Student: Which surface does this antibody Fv cover on its target, a bacterial cyclic nucleotide-binding domain-containing protein?
The target sequence is: MRRPDPDFTKYADFFDKKNIKEYKAGEYVFQKGDKGDCMFVVLDGQVEVVAEDRVLSVIEKGYIFGEMALIDSSPRSADVRALSDCTLASIDEYAFRFLVKRMPNFTLDILSVMANRLRSVNASLHLHH
The starting design is: VH: QVQLQQPGAELVKPGASVKLSCKASGYDFEDSAIHWVKQRPGRGLEWIGRIFAFFGFLAYNEKFKSKATLQVDKPSSTAYMQLSSLTSEDSAVYYCARFEPEGDTLPFYWGQGTTLTVSS VL: QAVVTQESALTTSPGETVTLTCRSSTGAVTAGNYANWVQEKPDHLFTGLIGGTSNRFPGVPARFSGSLIGDKAALTITGGQTEDEAIYFCALLFRALRVFGGGTKLTVL

Predicted complex (target, then binder):
Amino acid sequence: MRRPDPDFTKYADFFDKKNIKEYKAGEYVFQKGDKGDCMFVVLDGQVEVVAEDRVLSVIEKGYIFGEMALIDSSPRSADVRALSDCTLASIDEYAFRFLVKRMPNFTLDILSVMANRLRSVNASLHLHH
Amino acid sequence: QVQLQQPGAELVKPGASVKLSCKASGYDFEDSAIHWVKQRPGRGLEWIGRIFAFFGFLAYNEKFKSKATLQVDKPSSTAYMQLSSLTSEDSAVYYCARFEPEGDTLPFYWGQGTTLTVSS
Amino acid sequence: QAVVTQESALTTSPGETVTLTCRSSTGAVTAGNYANWVQEKPDHLFTGLIGGTSNRFPGVPARFSGSLIGDKAALTITGGQTEDEAIYFCALLFRALRVFGGGTKLTVL
Repeated sequence: MRRPDPDFTKYADFFDKKNIKEYKAGEYVFQKGDKGDCMFVVLDGQVEVVAEDRVLSVIEKGYIFGEMALIDSSPRSADVRALSDCTLASIDEYAFRFLVKRMPNFTLDILSVMANRLRSVNASLHLHH
Repeated sequence: QVQLQQPGAELVKPGASVKLSCKASGYDFEDSAIHWVKQRPGRGLEWIGRIFAFFGFLAYNEKFKSKATLQVDKPSSTAYMQLSSLTSEDSAVYYCARFEPEGDTLPFYWGQGTTLTVSS
Repeated sequence: QAVVTQESALTTSPGETVTLTCRSSTGAVTAGNYANWVQEKPDHLFTGLIGGTSNRFPGVPARFSGSLIGDKAALTITGGQTEDEAIYFCALLFRALRVFGGGTKLTVL
């Protein structure tokens, strides 16, 4: 059975006022190939992940995106744009590493997101087979 | 033992500023946020904002954004809230409270509050 | 801005079960609002009871429980005691901000 992602709004003490931004529907948060130096938590509204002119997923309130660049220092692998008017909190690499080091539940929550995405890919491959 | 120590009272004149203190002990101050709460007689609680001690990360209630400034002094494990341009509406009891950032199981420890009186 | 609403007053008796509720003006209260319950006793003595909807803080008596009931957060006191006479506040998380309810005065007769 599919498990929901953890709700990351519980880490609100790490959402600095300077890093909370509003986005209008259609506005890009980042584009493929951009240097990634932060991850994001959706505080309100929705964003969509787009690759090769296809919507790959919709990230809803409470959930995260952009964490892969912090994990492996890779460029952004897809475009992300606001699907609706939305509010996002960003967590930079320094705060991310602090969370991983001092807040073990944060690390488990990141791993849960990874596990869910892997399960989703596996299910998708099954359907095409 | 976790403690948050606040002065019992402050008396200030309208138009002045005041800096309220909250000294923490019994835990790792840098790993948590200090929240500030206002209580007026016969009224509920109003959340003012919080500051995460290690980074100085801030969030404010919009109502208090231009009234309150939150700071920490990490060496002394002390949080501060400065209230500016004081009026009689600022007379209240102000609490600091500690909240651990690791989610929903963490204790919420309260100071005993500082009674602020703004009077000419 | 979101408004959080609680019953202004409730009365119970020792041994009875009472439930306090916490409603949001923006819609149903969910786990994502991380409801916190705080008890205020005389001389501004505040004690945290429940965090994250249902997680009882260390040292809080087992008679206190938190849950979601319908569209609201709820604090249930099972087998209330005379010392439970207090004001109870809930606080909900909206984005990065917290909003307190007006508090429920619980009388134990």

Tutor: It covers a helix and loop running from target D7 to K17, a second helical stretch around F98 and R102, and nearby strands. Numbering is sequential along each chain, not by an antibody scheme. All structures and outcomes here are computed, and none has been measured.

Student: Where does a design with heavy R50I, P101F and G103L land relative to the starting one?

Tutor: Far below it in predicted binding, with no reliable pose. Heavy R50 has a salt bridge to target D13 and hydrogen bonds to the backbone of A12, D13 and F15, which an isoleucine side chain cannot make. Heavy P101 touches target F14, and heavy G103 grazes K10. Lost bonding or added bulk could be responsible.

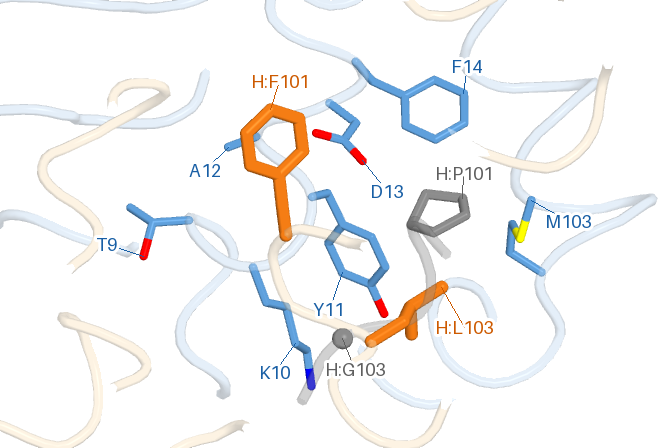
Heavy P101F and G103L laid onto the earlier pose near target K10, D13 and F14, with old side chains gray, new ones orange and target residues blue. Dashes in these pictures mark polar contacts in a single prediction; only those that persist from model to model count as bonds in the text.

Student: Does light R95K damage binding?

Tutor: It doesn't; predicted binding improves, making this the current lead. Arginine forms salt bridges with target E22 and D44. Lysine gives those up, stays against L43 and D44, and hydrogen-bonds to T87. The smaller charged tip may fit these strands better.

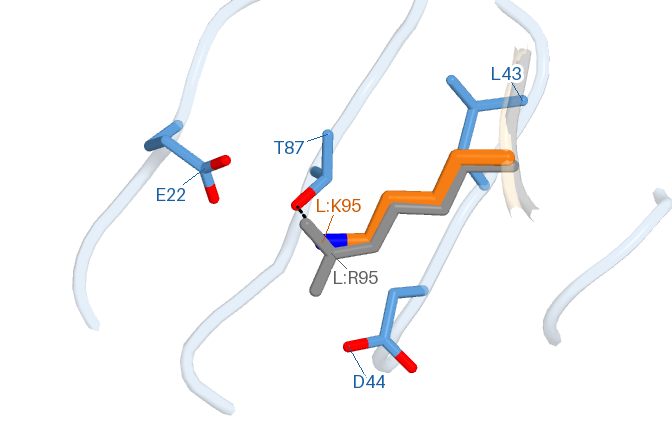
Light R95K beside target E22, L43, D44 and T87.

Student: Do heavy F54Y and light A96V leave the target bound more firmly than the current lead does?

Tutor: Yes, more firmly in the model, and both swaps are carried forward. Heavy Y54 keeps a ring against target F98. Light V96 retains alanine's contact with target F15 and also reaches I20, though light Y34 and L93 lose some contact with target D7 and T9. Fuller hydrophobic packing may help, but neither swap is isolated.

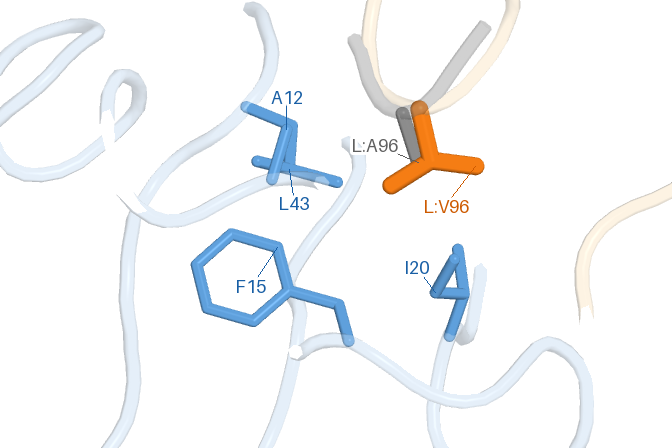
Light A96V near target A12, F15, I20 and L43.

Student: Where do heavy H35R and F57L put the design?

Tutor: Far below the current lead, by prediction, and its placement is uncertain. Heavy H35 hydrogen-bonds to target D13, while heavy F57 lies against F14, D16 and A95. Arginine may be too long despite its complementary charge, or leucine may poorly replace the ring.

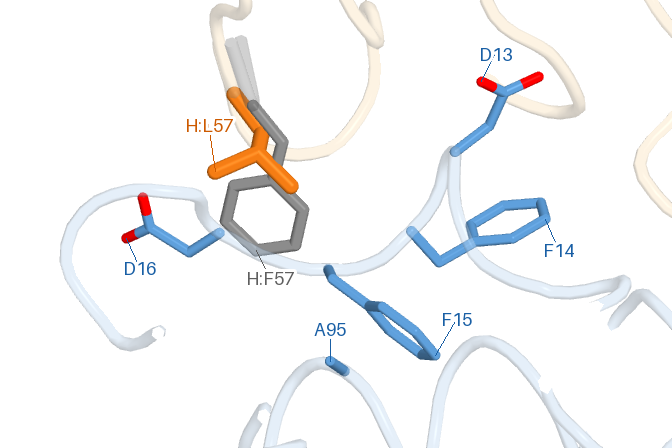
Heavy F57L near target F14, D16 and A95.

Student: Does binding suffer with light Y34F?

Tutor: No, computed binding is about the same, and the current lead keeps tyrosine. Phenylalanine loses the hydrogen bonds to target T9 and the K10 backbone, but still rests against both residues and adds D7. The hydroxyl appears dispensable.

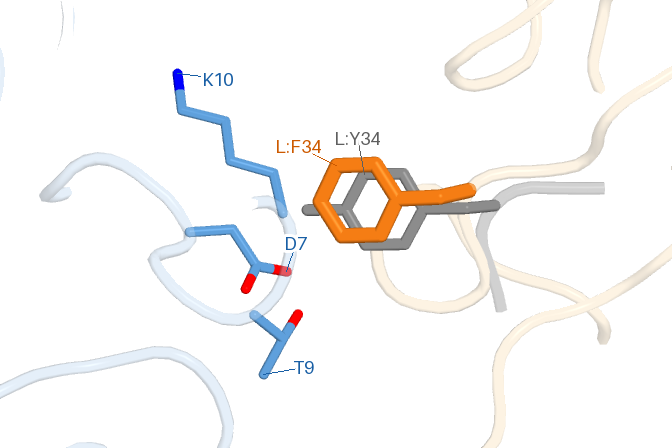
Light Y34F beside target D7, T9 and K10.

Student: Is the target held more firmly with heavy F99D and E102Q?

Tutor: No, far less firmly in the prediction, which yields no trustworthy arrangement. Heavy F99 sits against target D13, so aspartate would probably bring like charges together. Heavy E102 touches target M103 and hydrogen-bonds to N105; glutamine could still bond but lacks the charge. Either swap could contribute.

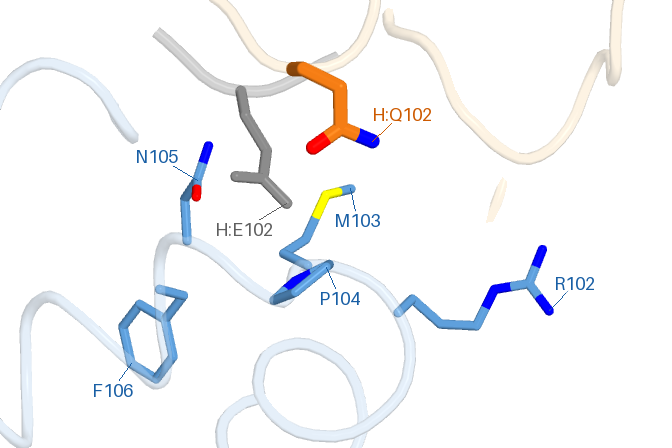
Heavy E102Q laid onto the earlier pose near target M103, P104 and N105.

Student: How does heavy Y54N compare with the current lead?

Tutor: It is predicted to fall far below it. Asparagine still touches target F98, but the antibody shifts. Heavy H35 loses its hydrogen bond to target D13 and heavy D28 its salt bridge to R102, although heavy D31 gains one to K101. Both phenylalanine and tyrosine serve at heavy 54, so a broad ring probably steadies the pose.

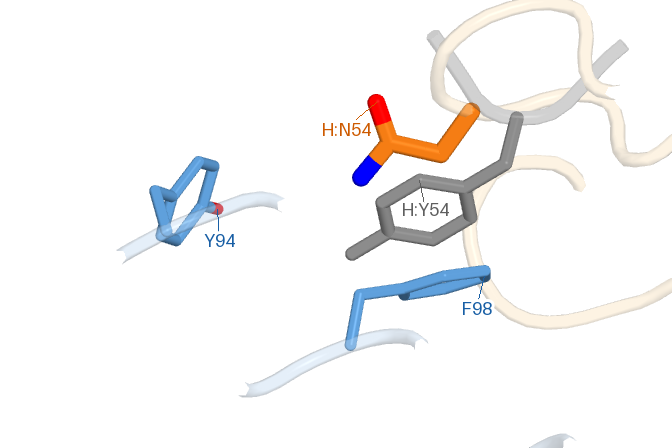
Heavy Y54N beside target Y94 and F98.

Student: Do heavy H35Y, F52W and F57I harm binding?

Tutor: They do; modelled binding suffers greatly. Heavy Y35 still hydrogen-bonds to target D13, and heavy W52 still meets F14 and F98. But heavy I57 leaves target F14 and A95 and only brushes D16. Heavy F55 also loses target F14, and heavy L58 its backbone bond to D16. The loop seems less well seated, though no single swap can be blamed.

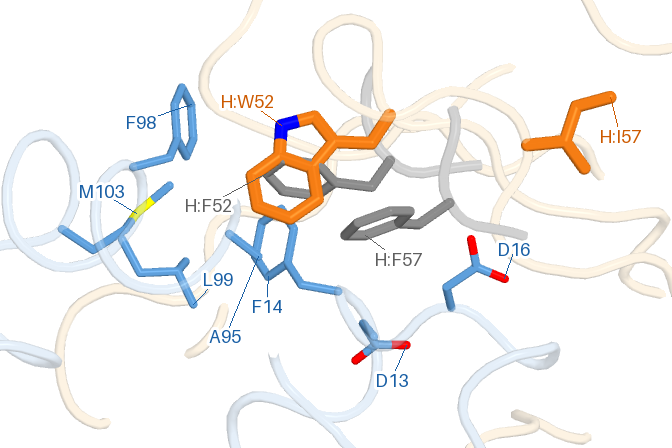
Heavy F52W and F57I around target F14, D16, A95 and F98.

Student: Does heavy F57R tighten the grip on the target?

Tutor: No, the expected grip is far weaker, and the model cannot place the antibody with confidence. Arginine might seem a partner for target D16, but the phenylalanine it replaces also covers F14 and A95. That nonpolar patch probably needs a flat, uncharged ring, consistent with the leucine and isoleucine designs.

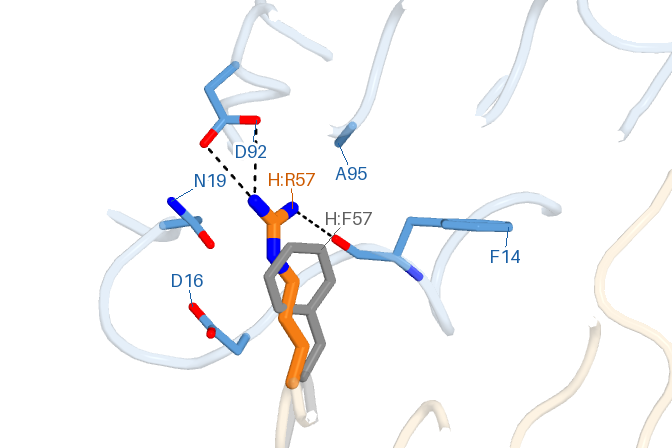
Heavy F57R near target F14, D16, D92 and A95.

Student: Where does the design with heavy D31N and F99S land?

Tutor: Below the current lead in predicted binding. Heavy D31 touches target M103 and forms a salt bridge with R102, whereas neutral asparagine only skims them. Heavy S99 trades the ring's contact with target D13 for a hydrogen bond. That bond apparently cannot offset the lost charge pairing and packing.

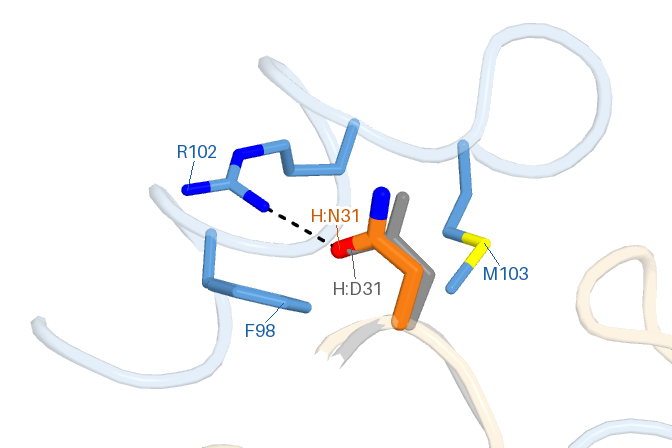
Heavy D31N beside target F98, R102 and M103.

Student: Is binding damaged by heavy D31S and G56T together with light R98E?

Tutor: It is, severely, according to the model, which finds no dependable pose. The swaps remove the charge on heavy D31 that pairs with target R102 and reverse the one on light R98 that pairs with D13. Threonine also adds bulk where heavy G56 grazes target D16. Repulsion from D13 is one plausible cause.

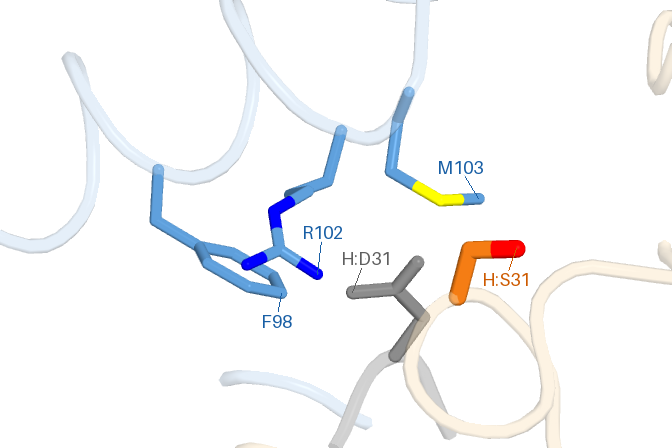
Heavy D31S near target F98, R102 and M103.

Student: Would heavy R50Q and G56K with light G32F bind more firmly?

Tutor: No, far less firmly by prediction, and the binding position is unresolved. Glutamine is shorter than heavy R50 and uncharged, so it may not sustain the bonds to target D13 and the surrounding backbone. Heavy G56 and light G32 make only glancing contact, with target D16 and with D7 and T9 respectively, and the effect of enlarging them cannot be separated out.

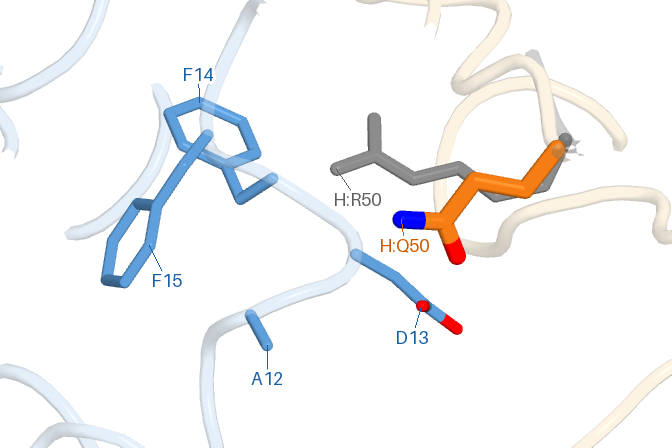
Heavy R50Q laid onto the earlier pose by target A12, D13, F14 and F15.

Student: Where do heavy F99L and P101L with light G32Y stand against the current lead?

Tutor: Above it in computed binding, so all three swaps enter the current lead. Light Y32 lies against target D7 and K61 and hydrogen-bonds to the K61 backbone. Heavy L101 meets target K10, where proline touched M103, and heavy L99 eases away from D13. Heavy F52 picks up target M103 and heavy E102 picks up K10, while the salt bridges from heavy D28 and R50 disappear. The gain may come from repacking, but it belongs to the set.

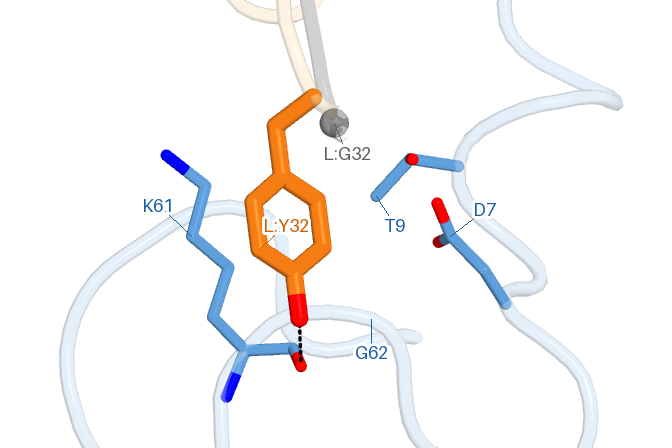
Light G32Y near target D7, T9, K61 and G62.

Student: Does light Y32S weaken binding?

Tutor: It doesn't; predicted binding is roughly level, and tyrosine stays. Serine gives up target K61 and hydrogen-bonds to D7, while light Y34 switches its hydrogen bond from target D7 to T9. This edge seems adaptable, and the ring at light 32 is probably not essential to the previous gain.

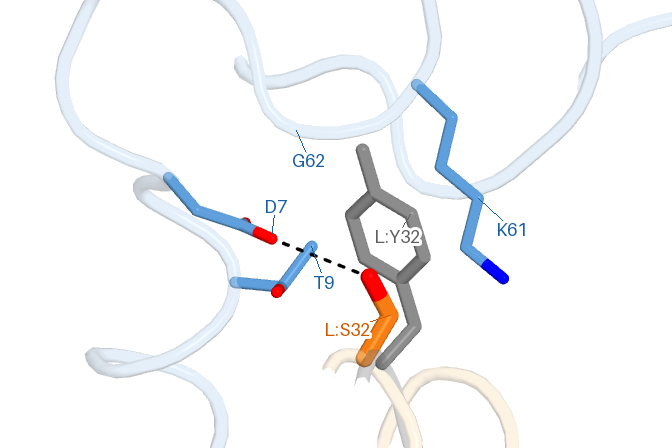
Light Y32S near target D7, T9 and K61.

Student: Do heavy F52L and L58T give a firmer hold?

Tutor: No, the modelled hold is much weaker. Heavy F52 spans target F14, F98 and M103, but leucine reaches only F14. Heavy T58 loses the backbone hydrogen bonds to target D16 and K17, and heavy F55 and F57 come away from F14. Added salt bridges to target R102 and D13 do not compensate, suggesting that the seating of this loop matters more.

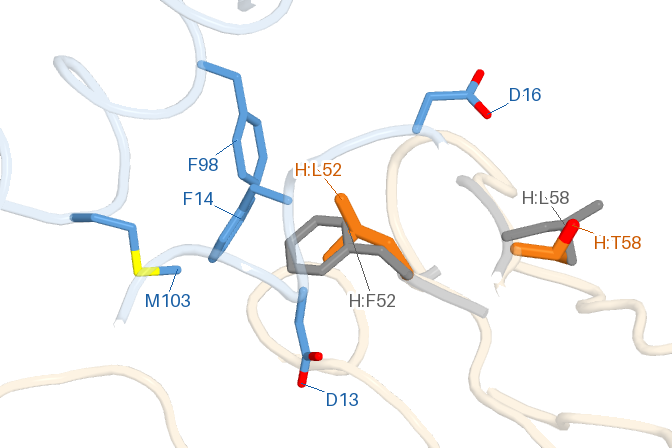
Heavy F52L and L58T around target F14, D16, F98 and M103.

Student: Where does a design with heavy D31N and F55Y fall?

Tutor: Far below the current lead, the predictions say. Heavy N31 replaces the salt bridge to target R102 with a hydrogen bond. Heavy Y55 keeps target A95 and F98 and bonds to the Y94 backbone, but leaves F14. Heavy F57 loses target F14 too, and heavy L58 its bond to D16. The hydroxyl may pull the loop out of place, though the missing charge could also matter.

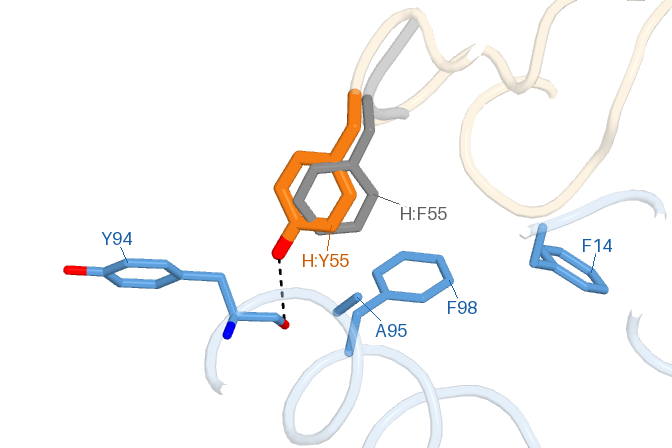
Heavy F55Y among target F14, Y94, A95 and F98.

Student: Which design is best overall?

Tutor: The one carrying heavy F54Y, F99L and P101L with light G32Y, R95K and A96V. Its predicted binding is far better than the start's, and its interface is modelled with confidence.
Its sequence is: VH: QVQLQQPGAELVKPGASVKLSCKASGYDFEDSAIHWVKQRPGRGLEWIGRIFAYFGFLAYNEKFKSKATLQVDKPSSTAYMQLSSLTSEDSAVYYCARLELEGDTLPFYWGQGTTLTVSS VL: QAVVTQESALTTSPGETVTLTCRSSTGAVTAYNYANWVQEKPDHLFTGLIGGTSNRFPGVPARFSGSLIGDKAALTITGGQTEDEAIYFCALLFKVLRVFGGGTKLTVL

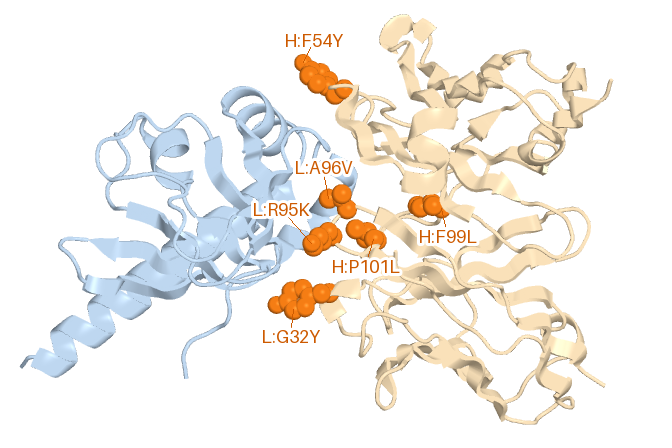
The whole final complex, with the target pale blue, the binder pale orange and side chains that differ from the start as orange spheres.

Student: So what does this target want from a binder?

Tutor: The predictions favor aromatic rings at heavy 52, 54, 55 and 57, covering target F14, A95, F98 and M103, with the heavy L58 backbone bonded to target D16 and K17. Single swaps support this most directly at heavy 54 and 57.

They also favor heavy H35, heavy R50 and light R98 around target D13, and an acid at heavy 31 facing R102, though these only change alongside other swaps. Lysine at light 95 suits target D44 and T87. Valine at light 96, against target F15 and I20, and leucines at heavy 99 and 101 arrive in favorable combinations. Light 32 accepts tyrosine or serine, and light 34 either tyrosine or phenylalanine.

The predictions argue against small polar or charged replacements for the heavy-chain rings, acids near target D13, and giving up contact with target F14 for extra hydrogen bonds or salt bridges.